Nanobody replacements against an Enterococcus hirae thioredoxin family protein

The target is a thioredoxin family protein from Enterococcus hirae, possibly a single domain of it.

Target sequence: MLHGLLSFTQLYGLYHVKDTLFVYVGRPTCPQCKEFEPILRKVLNNQHQSMGYYNTDHARKENEDKLEIMADSLGINSIPAIIKIVDGKVIDRIIGLKNEKAIEEFILNG

Starting nanobody sequence: QVQLVESGGGLVQAGGSLRLSCAASGSVSSGNDMGWYRQAPGKQRELVAAITSAGKINYADSVKGRFTLSRDNAKNTVYLQMNSLKPEDTAVYYCNVEGLYAYWGQGTQVTVSS

Computed backbone of the complex, before any changes:
């Protein structure tokens, strides 16, 4: 299940959490994201998992410079993306439209 | 940031051809979908042709067989070859790059006279 919208400050705060966390970066207006989101939601529902959601349309309206800073920190310049953060460090990511198996393997085994 | 430089629009007689070009710079790569949309006065902006990061090209039915989209990944540039132009193709054509958010060019006017 995708957890509510993360602001820049909330996402930045995840860098201080001692845990393994995943963040979905996307926007509902993105063609690839429209295909990706149903697949991601199916995987999360099947695995009884939840994930933070950083909406780049919302983030741009909030502050475009901060969106660019966050994207650099996460190591992405395109969406959809899933970011793996372990003990406050970005350790891995997948970028672009992926099938169900690829998403499952990334979340389960990273 | 992404910057888009469009060229190639203009006035052409029906049956003629135009070639549109859009060079993208900044935070853009072959991993970004790129393409062209168009908008005639009083109508919604509609897809003309787009190429996905996987290299698949999608065309609007109204242009299929007449328009050809291509991409030069080394230059982050897309080209739209428009052949057999019709007055119905008259519109402002916008370059689009799908990055962290949607980037749009300023638009280039294509006018097809009968």
């Amino acid at each position: 299940m995708l957890h509510g919208l993360l602001s820049f400050t909330q996402l930045y705060g995840l860098y201080h959490v001692k845990d393994t966390l995943f963040v979905y970066v996307g926007r509902p207006t993105c063609p690839q994201c429209k295909e990706f989101e149903p697949i991601l939601r199916k995987v999360l529902n099947n695995q009884h998992q939840s994930m933070g959601y950083y909406n780049t349309d919302h983030a741009r309206k909030e502050n475009e410079d901060k969106l660019e800073i966050m994207a650099d920190s996460l190591g992405i310049n395109s969406i959809p993306a899933i970011i793996k953060i372990v003990d406050g460090k970005v350790i891995d990511r997948i970028i672009g439209l992926k099938n169900e198996k690829a998403i499952e393997e990334f979340i389960l085994n990273g | 940031q992404v910057q888009l430089v469009e060229s190639g629009g203009g006035l052409v007689q029906a049956g003629g051809s135009l070639r549109l070009s859009c060079a993208a710079s900044g935070s853009v790569s072959s991993g970004n979908d790129m393409g062209w949309y168009r908008q005639a006065p009083g109508k919604q902006r509609e897809l003309v042709a787009a190429i996905t990061s996987a290299g698949k090209i999608n065309y609007a039915d109204s242009v299929k067989g007449r328009f050809t989209l291509s991409r030069d990944n080394a230059k982050n540039t897309v080209y739209l070859q428009m052949n057999s132009l019709k007055p119905e193709d008259t519109a402002v054509y916008y370059c689009n790059v799908e990055g962290l958010y949607a980037y749009w060019g300023q638009g280039t006017q294509v006018t097809v006279s009968s």

The target site spans loops bearing Arg27, Asn77, Ser78, Gly96 and Leu97, strand residue Ile95, and helical residues including Pro31, Gln32, Glu35 and Ala71. Numbering is sequential along each chain, without an antibody scheme. Every structure and binding effect here is computed, with nothing measured. The starting nanobody is the first lead, and it has no reliably modelled pose.

1. S53L/L100F alters the binder's CDR2 and CDR3, where neither old residue has dependable contacts. Is it neutral for binding? Result: No, it is predicted to be detrimental. The mutant cannot be placed reliably either, so contacts offer no explanation.

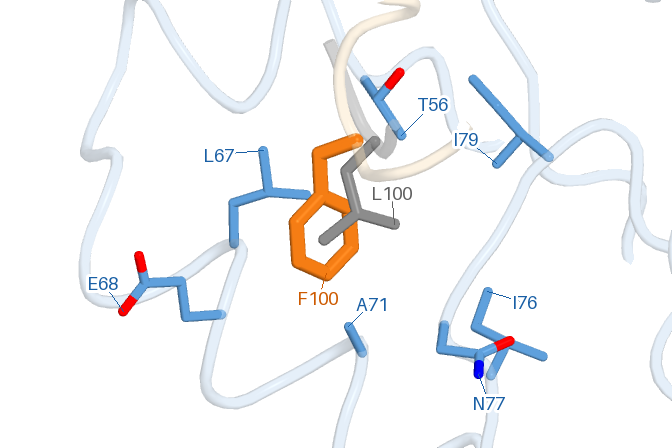
L100F near target Ala71, Ile76 and Asn77, with the old side chain gray, the new one orange and target residues blue. Here and below, any dashes link polar atoms that lie close in one sampled model; the discussion ignores those that don't recur across predictions.

2. G31Q/Y101L changes CDR1 and CDR3 residues with no established partners. How does it affect binding? Result: Predicted binding is about the same, and the start remains the current lead. Binder Gln31 makes a backbone hydrogen bond with target Ser78. Binder Leu101 makes one with target Arg27 and rests against Thr56, Arg60 and Leu67, but these contacts bring no clear advantage.

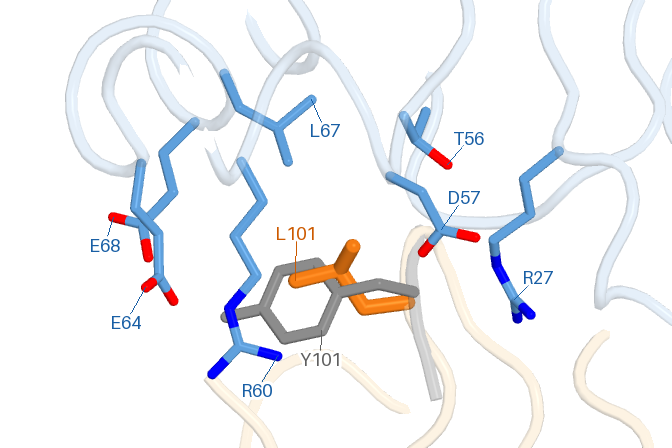
Y101L near target Arg27, Thr56, Arg60 and Leu67.

3. Y101D/A102P replaces CDR3 neighbours whose contacts are unknown. Would it compromise the binder's hold? Result: Yes, the predicted hold weakens. Adding a charge and stiffening the backbone yields no trustworthy pose, and the cause is unclear.

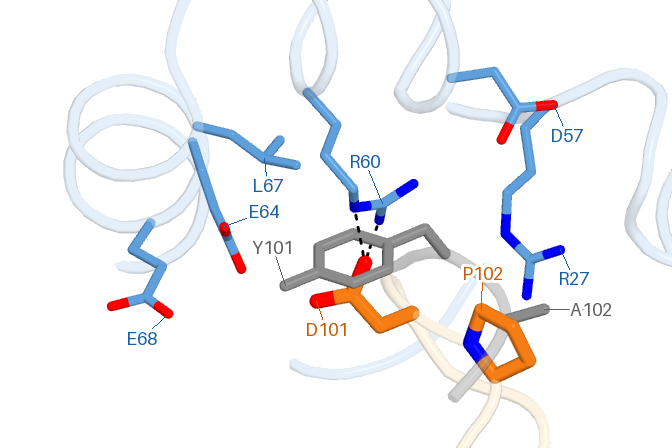
Y101D/A102P near target Arg27, Arg60 and Glu64.

4. D33S/L100F/Y101F removes a CDR1 charge and puts two phenylalanines in CDR3, all at positions without known partners. Does it reduce binding? Result: Yes, in the prediction. Placement stays uncertain, leaving no contacts to interpret.

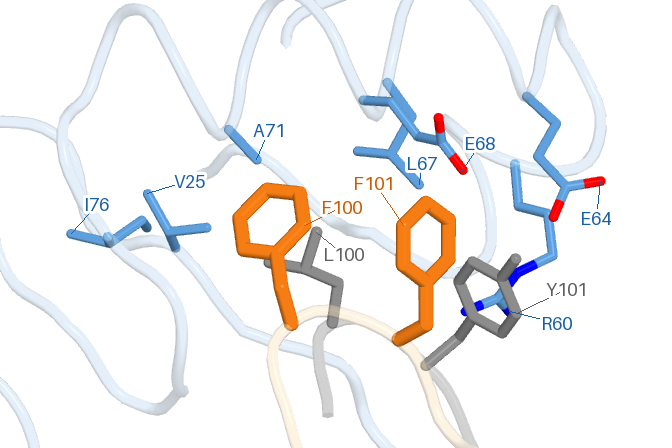
L100F/Y101F near target Arg60, Leu67 and Ala71.

5. S53F/L100F puts rings in CDR2 and CDR3, again where no contacts are established. Does it retain less affinity than the current lead? Result: Yes, less is predicted, and no reliable pose emerges. All three mutants carrying L100F fare worse, though none tests it alone.

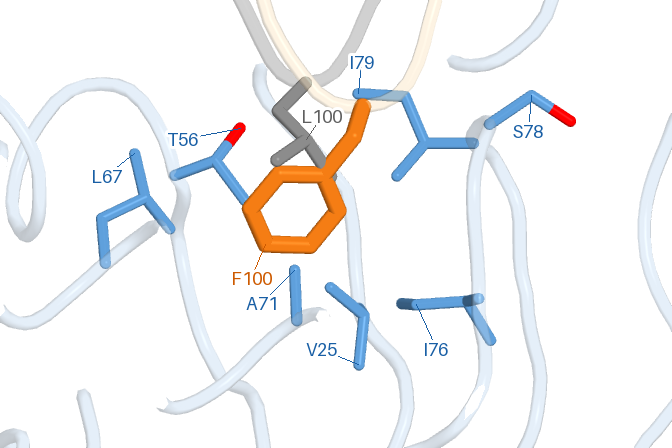
L100F near target Thr56, Leu67, Ala71 and Ile76.

6. D33Y/T52Y replaces small polar residues in CDR1 and CDR2, neither with a defined partner. Is it a neutral change? Result: No, the predicted benefit is large, and this becomes the current lead. Binder Tyr33 lies against target Pro31 and Gln32. Binder Tyr52 meets target Gln32, Glu35 and Leu97 and hydrogen-bonds to Glu35. The two broad rings probably anchor the nanobody on this helix, though their shares cannot be separated.

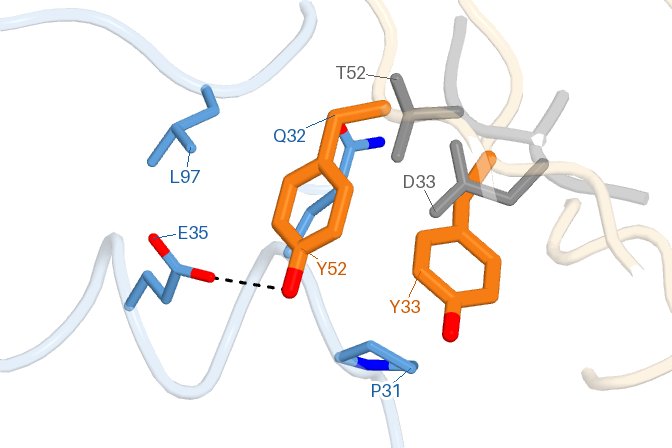
T52Y/D33Y near target Pro31, Gln32, Glu35 and Leu97.

7. L100N/Y103F changes CDR3. Binder Leu100 touches target Ala71, Ile76 and Asn77 and forms backbone hydrogen bonds with Arg27 and Thr56, while binder Tyr103 has no consistent partner. What is the effect on binding? Result: Strongly unfavourable in the model, which no longer settles on a pose. A polar amide probably suits leucine's largely nonpolar surroundings poorly, although Y103F may contribute.

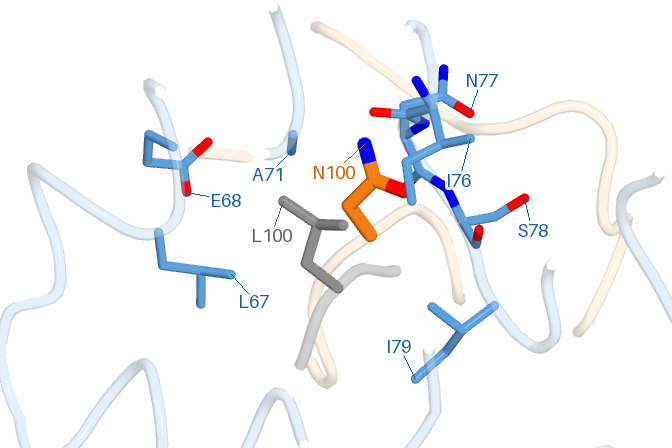
L100N overlaid on the earlier design's pose, near target Ala71, Ile76 and Asn77.

8. E98D/A102V also changes CDR3. Binder Glu98 forms a salt bridge with target Arg27 and touches Pro31, while binder Ala102 only grazes Arg27. Would the hold be compromised? Result: Unlikely; it is predicted to tighten greatly, giving a new lead. Asp98 and Val102 keep those contacts. Binder Ser29 now touches and hydrogen-bonds to target Asn77, and binder Gly31 gains a backbone bond with target Gln32. Binder Leu100 loses its backbone bonds and its Asn77 contact. The shorter acid may reseat the loops, but valine's role is not isolated.

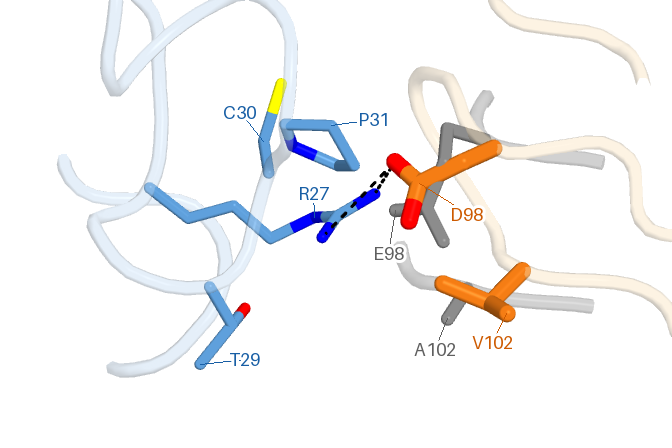
E98D/A102V near target Arg27 and Pro31.

9. A54I/D98Q replaces binder Ala54 in CDR2, which brushes target Leu97, and Asp98, the partner of target Arg27 and Pro31. Does it reduce binding? Result: Yes, predicted binding falls. Ile54 rests against Leu97 and Gln98 still touches Pro31, but the salt bridge and binder Ser29's contacts with target Asn77 disappear. New contacts elsewhere, including a hydrogen bond from binder Tyr101 to target Glu68, apparently cannot offset these losses.

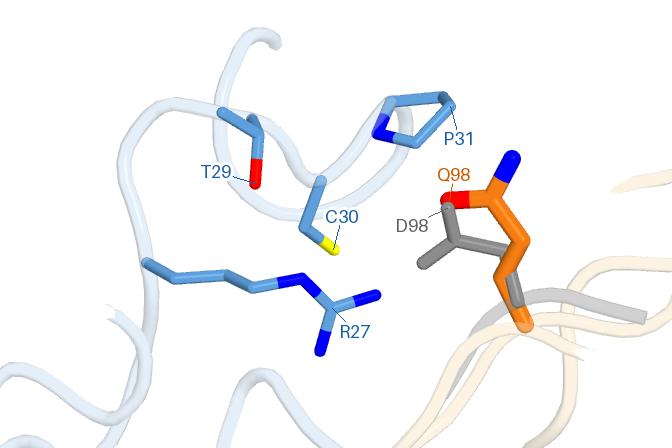
D98Q near target Arg27 and Pro31.

10. Y33P/D98N replaces the binder's ring beside target Pro31 and Gln32 and its acid paired with target Arg27. Does it retain less affinity than the current lead? Result: Yes, far less is predicted, and the pose becomes unreliable. Proline offers less surface and asparagine cannot form a salt bridge, so either could be responsible.

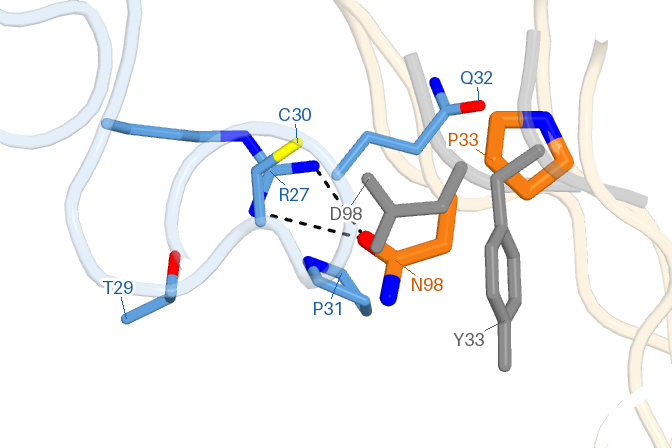
D98N/Y33P near target Arg27, Pro31 and Gln32.

11. G31Y/Y33L changes CDR1. Binder Gly31 has backbone hydrogen bonds with target Gln32 and Ser78, and binder Tyr33 lies against target Pro31 and Gln32. Is the change neutral? Result: Yes, roughly neutral in the prediction, so the lead stays. Tyr31 keeps both bonds and reaches target Ile95, while Leu33 keeps both of tyrosine's partners. Position 33 may need hydrophobic bulk more than a ring, unless Tyr31 masks a loss.

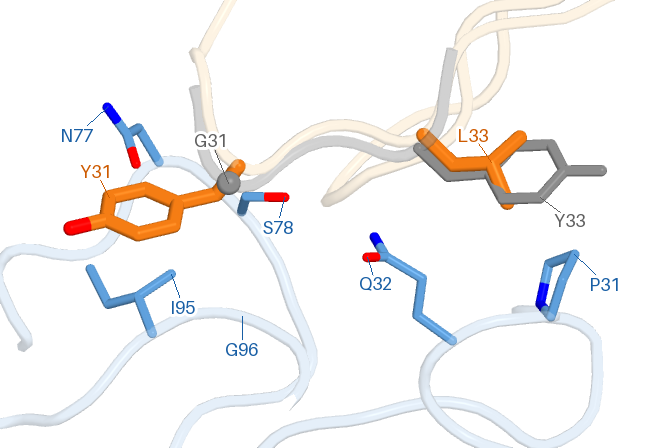
G31Y/Y33L near target Pro31, Gln32, Ser78 and Ile95.

12. S29T/Y33N/Y52L replaces binder Ser29, bonded to target Asn77, and both tyrosines on the target helix bearing Pro31, Gln32 and Glu35. How is binding affected? Result: Predicted binding suffers badly, with no dependable pose. Asn33 is smaller and more polar, and Leu52 lacks a hydroxyl for Glu35, so the helix contact probably weakens.

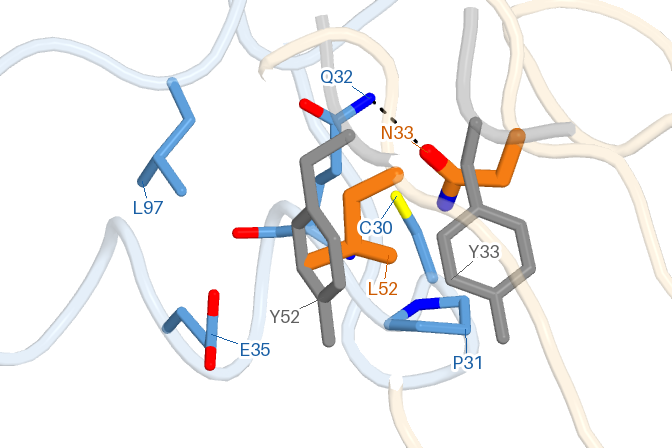
Y52L/Y33N near target Pro31, Gln32, Glu35 and Leu97.

13. G31N/S53N/A54L spans CDR1 and CDR2. Binder Gly31 bonds through backbone with target Gln32 and Ser78. Binder Ser53 hydrogen-bonds to Gln32 and the backbone of target Leu97, a residue that binder Ala54 skims. Would the hold be compromised? Result: Unlikely; the predicted hold tightens, and this becomes the current lead. Asn31 loses the Ser78 bond but reaches target Ile95 and Gly96. Asn53 keeps the backbone-mediated bonds, gives up serine's other bond to Gln32, and nestles against Gln32, Gly96 and Leu97. Leu54 also meets Leu97. Fuller coverage of this stretch probably explains the joint gain.

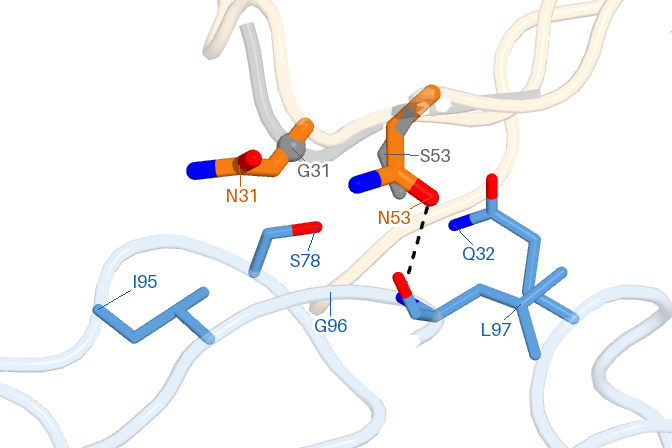
S53N/G31N near target Gln32, Ile95, Gly96 and Leu97.

14. S29Y/L100D replaces binder Ser29, hydrogen-bonded to target Asn77, and Leu100, which touches target Ala71. Does it reduce binding? Result: Yes, sharply in the model, and the placement becomes uncertain. A charge in leucine's nonpolar setting is probably costly, and tyrosine may crowd Asn77.

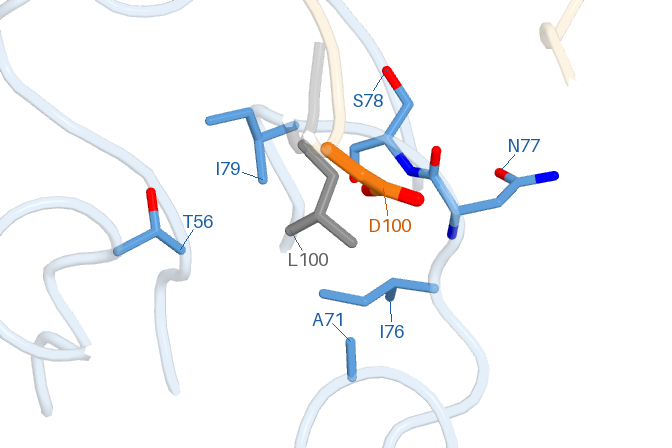
L100D overlaid on the earlier design's pose, near target Ala71 and Ile76.

15. N31Y/Y52V replaces binder Asn31, beside target Gln32, Ile95 and Gly96, and Tyr52, which contacts target Gln32, Glu35 and Leu97. Does it retain less affinity than the current lead? Result: Yes, much less is predicted. Both new residues make only backbone bonds with Gln32. Binder Ser29 loses target Asn77 and binder Asn53 loses its Gln32 bond, though binder Tyr101 gains target Glu64 and Leu67. Since Tyr31 is tolerated in mutant 11, losing Tyr52 is the likelier cause.

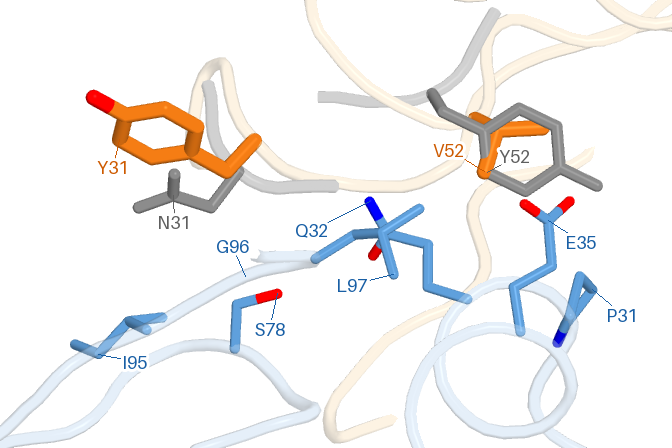
Y52V/N31Y near target Gln32, Glu35, Ile95 and Leu97.

16. N31P/Y33H/D98E alters binder residues that respectively contact target Gln32, Ile95 and Gly96; Pro31 and Gln32; and Arg27 and Pro31. Is it neutral? Result: No, it is predicted to be very detrimental, leaving no credible pose. Proline may distort CDR1, and histidine is more polar than tyrosine or leucine. Glu98 pairs with Arg27 in an earlier lead, so it seems unlikely to be the whole cause.

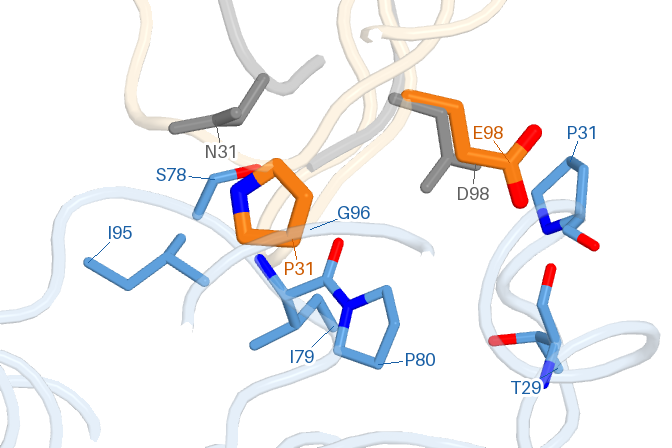
N31P/D98E overlaid on the earlier design's pose, near target Pro31, Ile95 and Gly96.

17. S29E/Y101D replaces binder Ser29, bonded to target Asn77, and Tyr101, which lightly touches target Arg27, Glu64, Leu67 and Glu68. What happens to binding? Result: Predicted binding suffers. Glu29 keeps the Asn77 contacts and Asp101 gains a salt bridge with target Arg60, so the contacts do not explain the decline. Repulsion from the nearby target glutamates is one possibility.

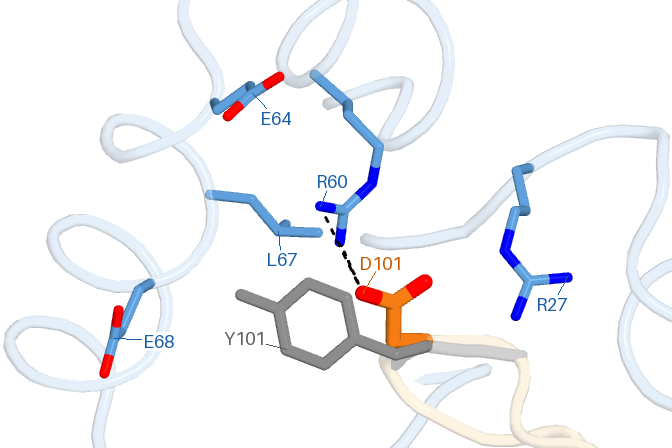
Y101D near target Arg60, Glu64, Leu67 and Glu68.

18. Y52P/N53G/D98N replaces the binder's CDR2 pair against target Gln32, Glu35, Gly96 and Leu97, along with its acid facing target Arg27. Would the hold be compromised? Result: Yes, severely in the prediction, with no settled pose. Losing both CDR2 contact surface and the salt bridge probably leaves too little support.

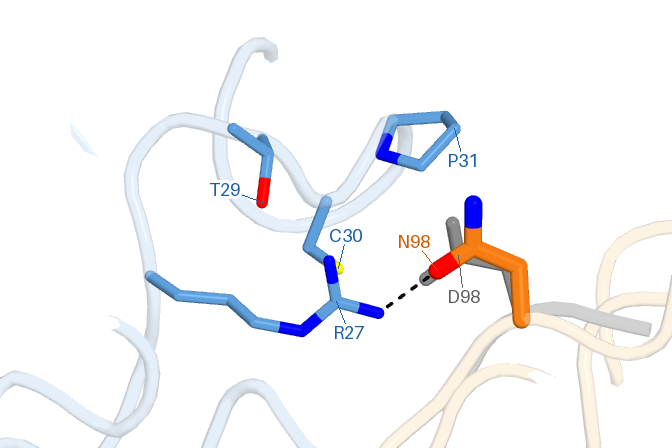
D98N near target Arg27 and Pro31.

19. S29G/L100N replaces the binder's partners for target Asn77 and Ala71. Does it reduce binding? Result: Yes, predicted binding drops steeply and the pose is no longer trustworthy. Glycine lacks serine's hydroxyl, and a polar residue at 100 again accompanies a large loss, though the two effects cannot be separated.

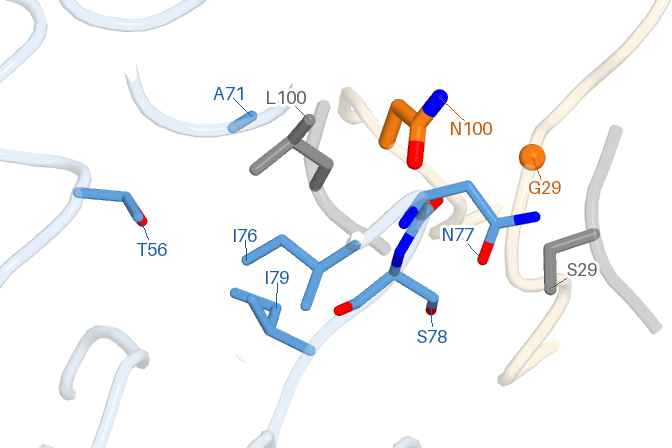
L100N/S29G overlaid on the earlier design's pose, near target Ala71, Ile76 and Asn77.

The best design overall is mutant 13, carrying G31N/D33Y/T52Y/S53N/A54L/E98D/A102V. Its interface is confidently modelled, and its predicted binding is far better than the start's.

Final sequence: QVQLVESGGGLVQAGGSLRLSCAASGSVSSNNYMGWYRQAPGKQRELVAAIYNLGKINYADSVKGRFTLSRDNAKNTVYLQMNSLKPEDTAVYYCNVDGLYVYWGQGTQVTVSS

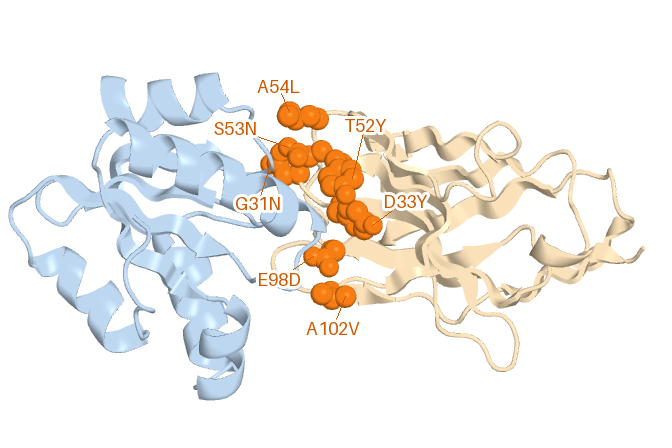
The final complex, with the target pale blue, the binder pale orange and side chains that differ from the start as orange spheres.

What does this target want from a binder? The predictions favor hydrophobic bulk at binder position 33, tyrosine or perhaps leucine, against target Pro31 and Gln32, and Tyr52 to reach target Leu97 and hydrogen-bond with Glu35. They favor an acid at binder 98, with aspartate in the best design, for target Arg27. Binder Asn31, Asn53 and Leu54 together cover target Ile95 to Leu97, while binder Ser29 serves target Asn77 and binder Leu100 serves target Ala71. Untested support comes from binder Asn32 bonding to target Ser78, binder Lys56 pairing with target Glu35, and binder Gly99 making a backbone bond with target Arg27.

The predictions disfavor neutralising binder 98, shrinking 52, placing small polar residues at 33 or 100, putting aspartate at 101, and introducing proline into these loops. Every replacement is tested in combination, so these preferences remain inferences.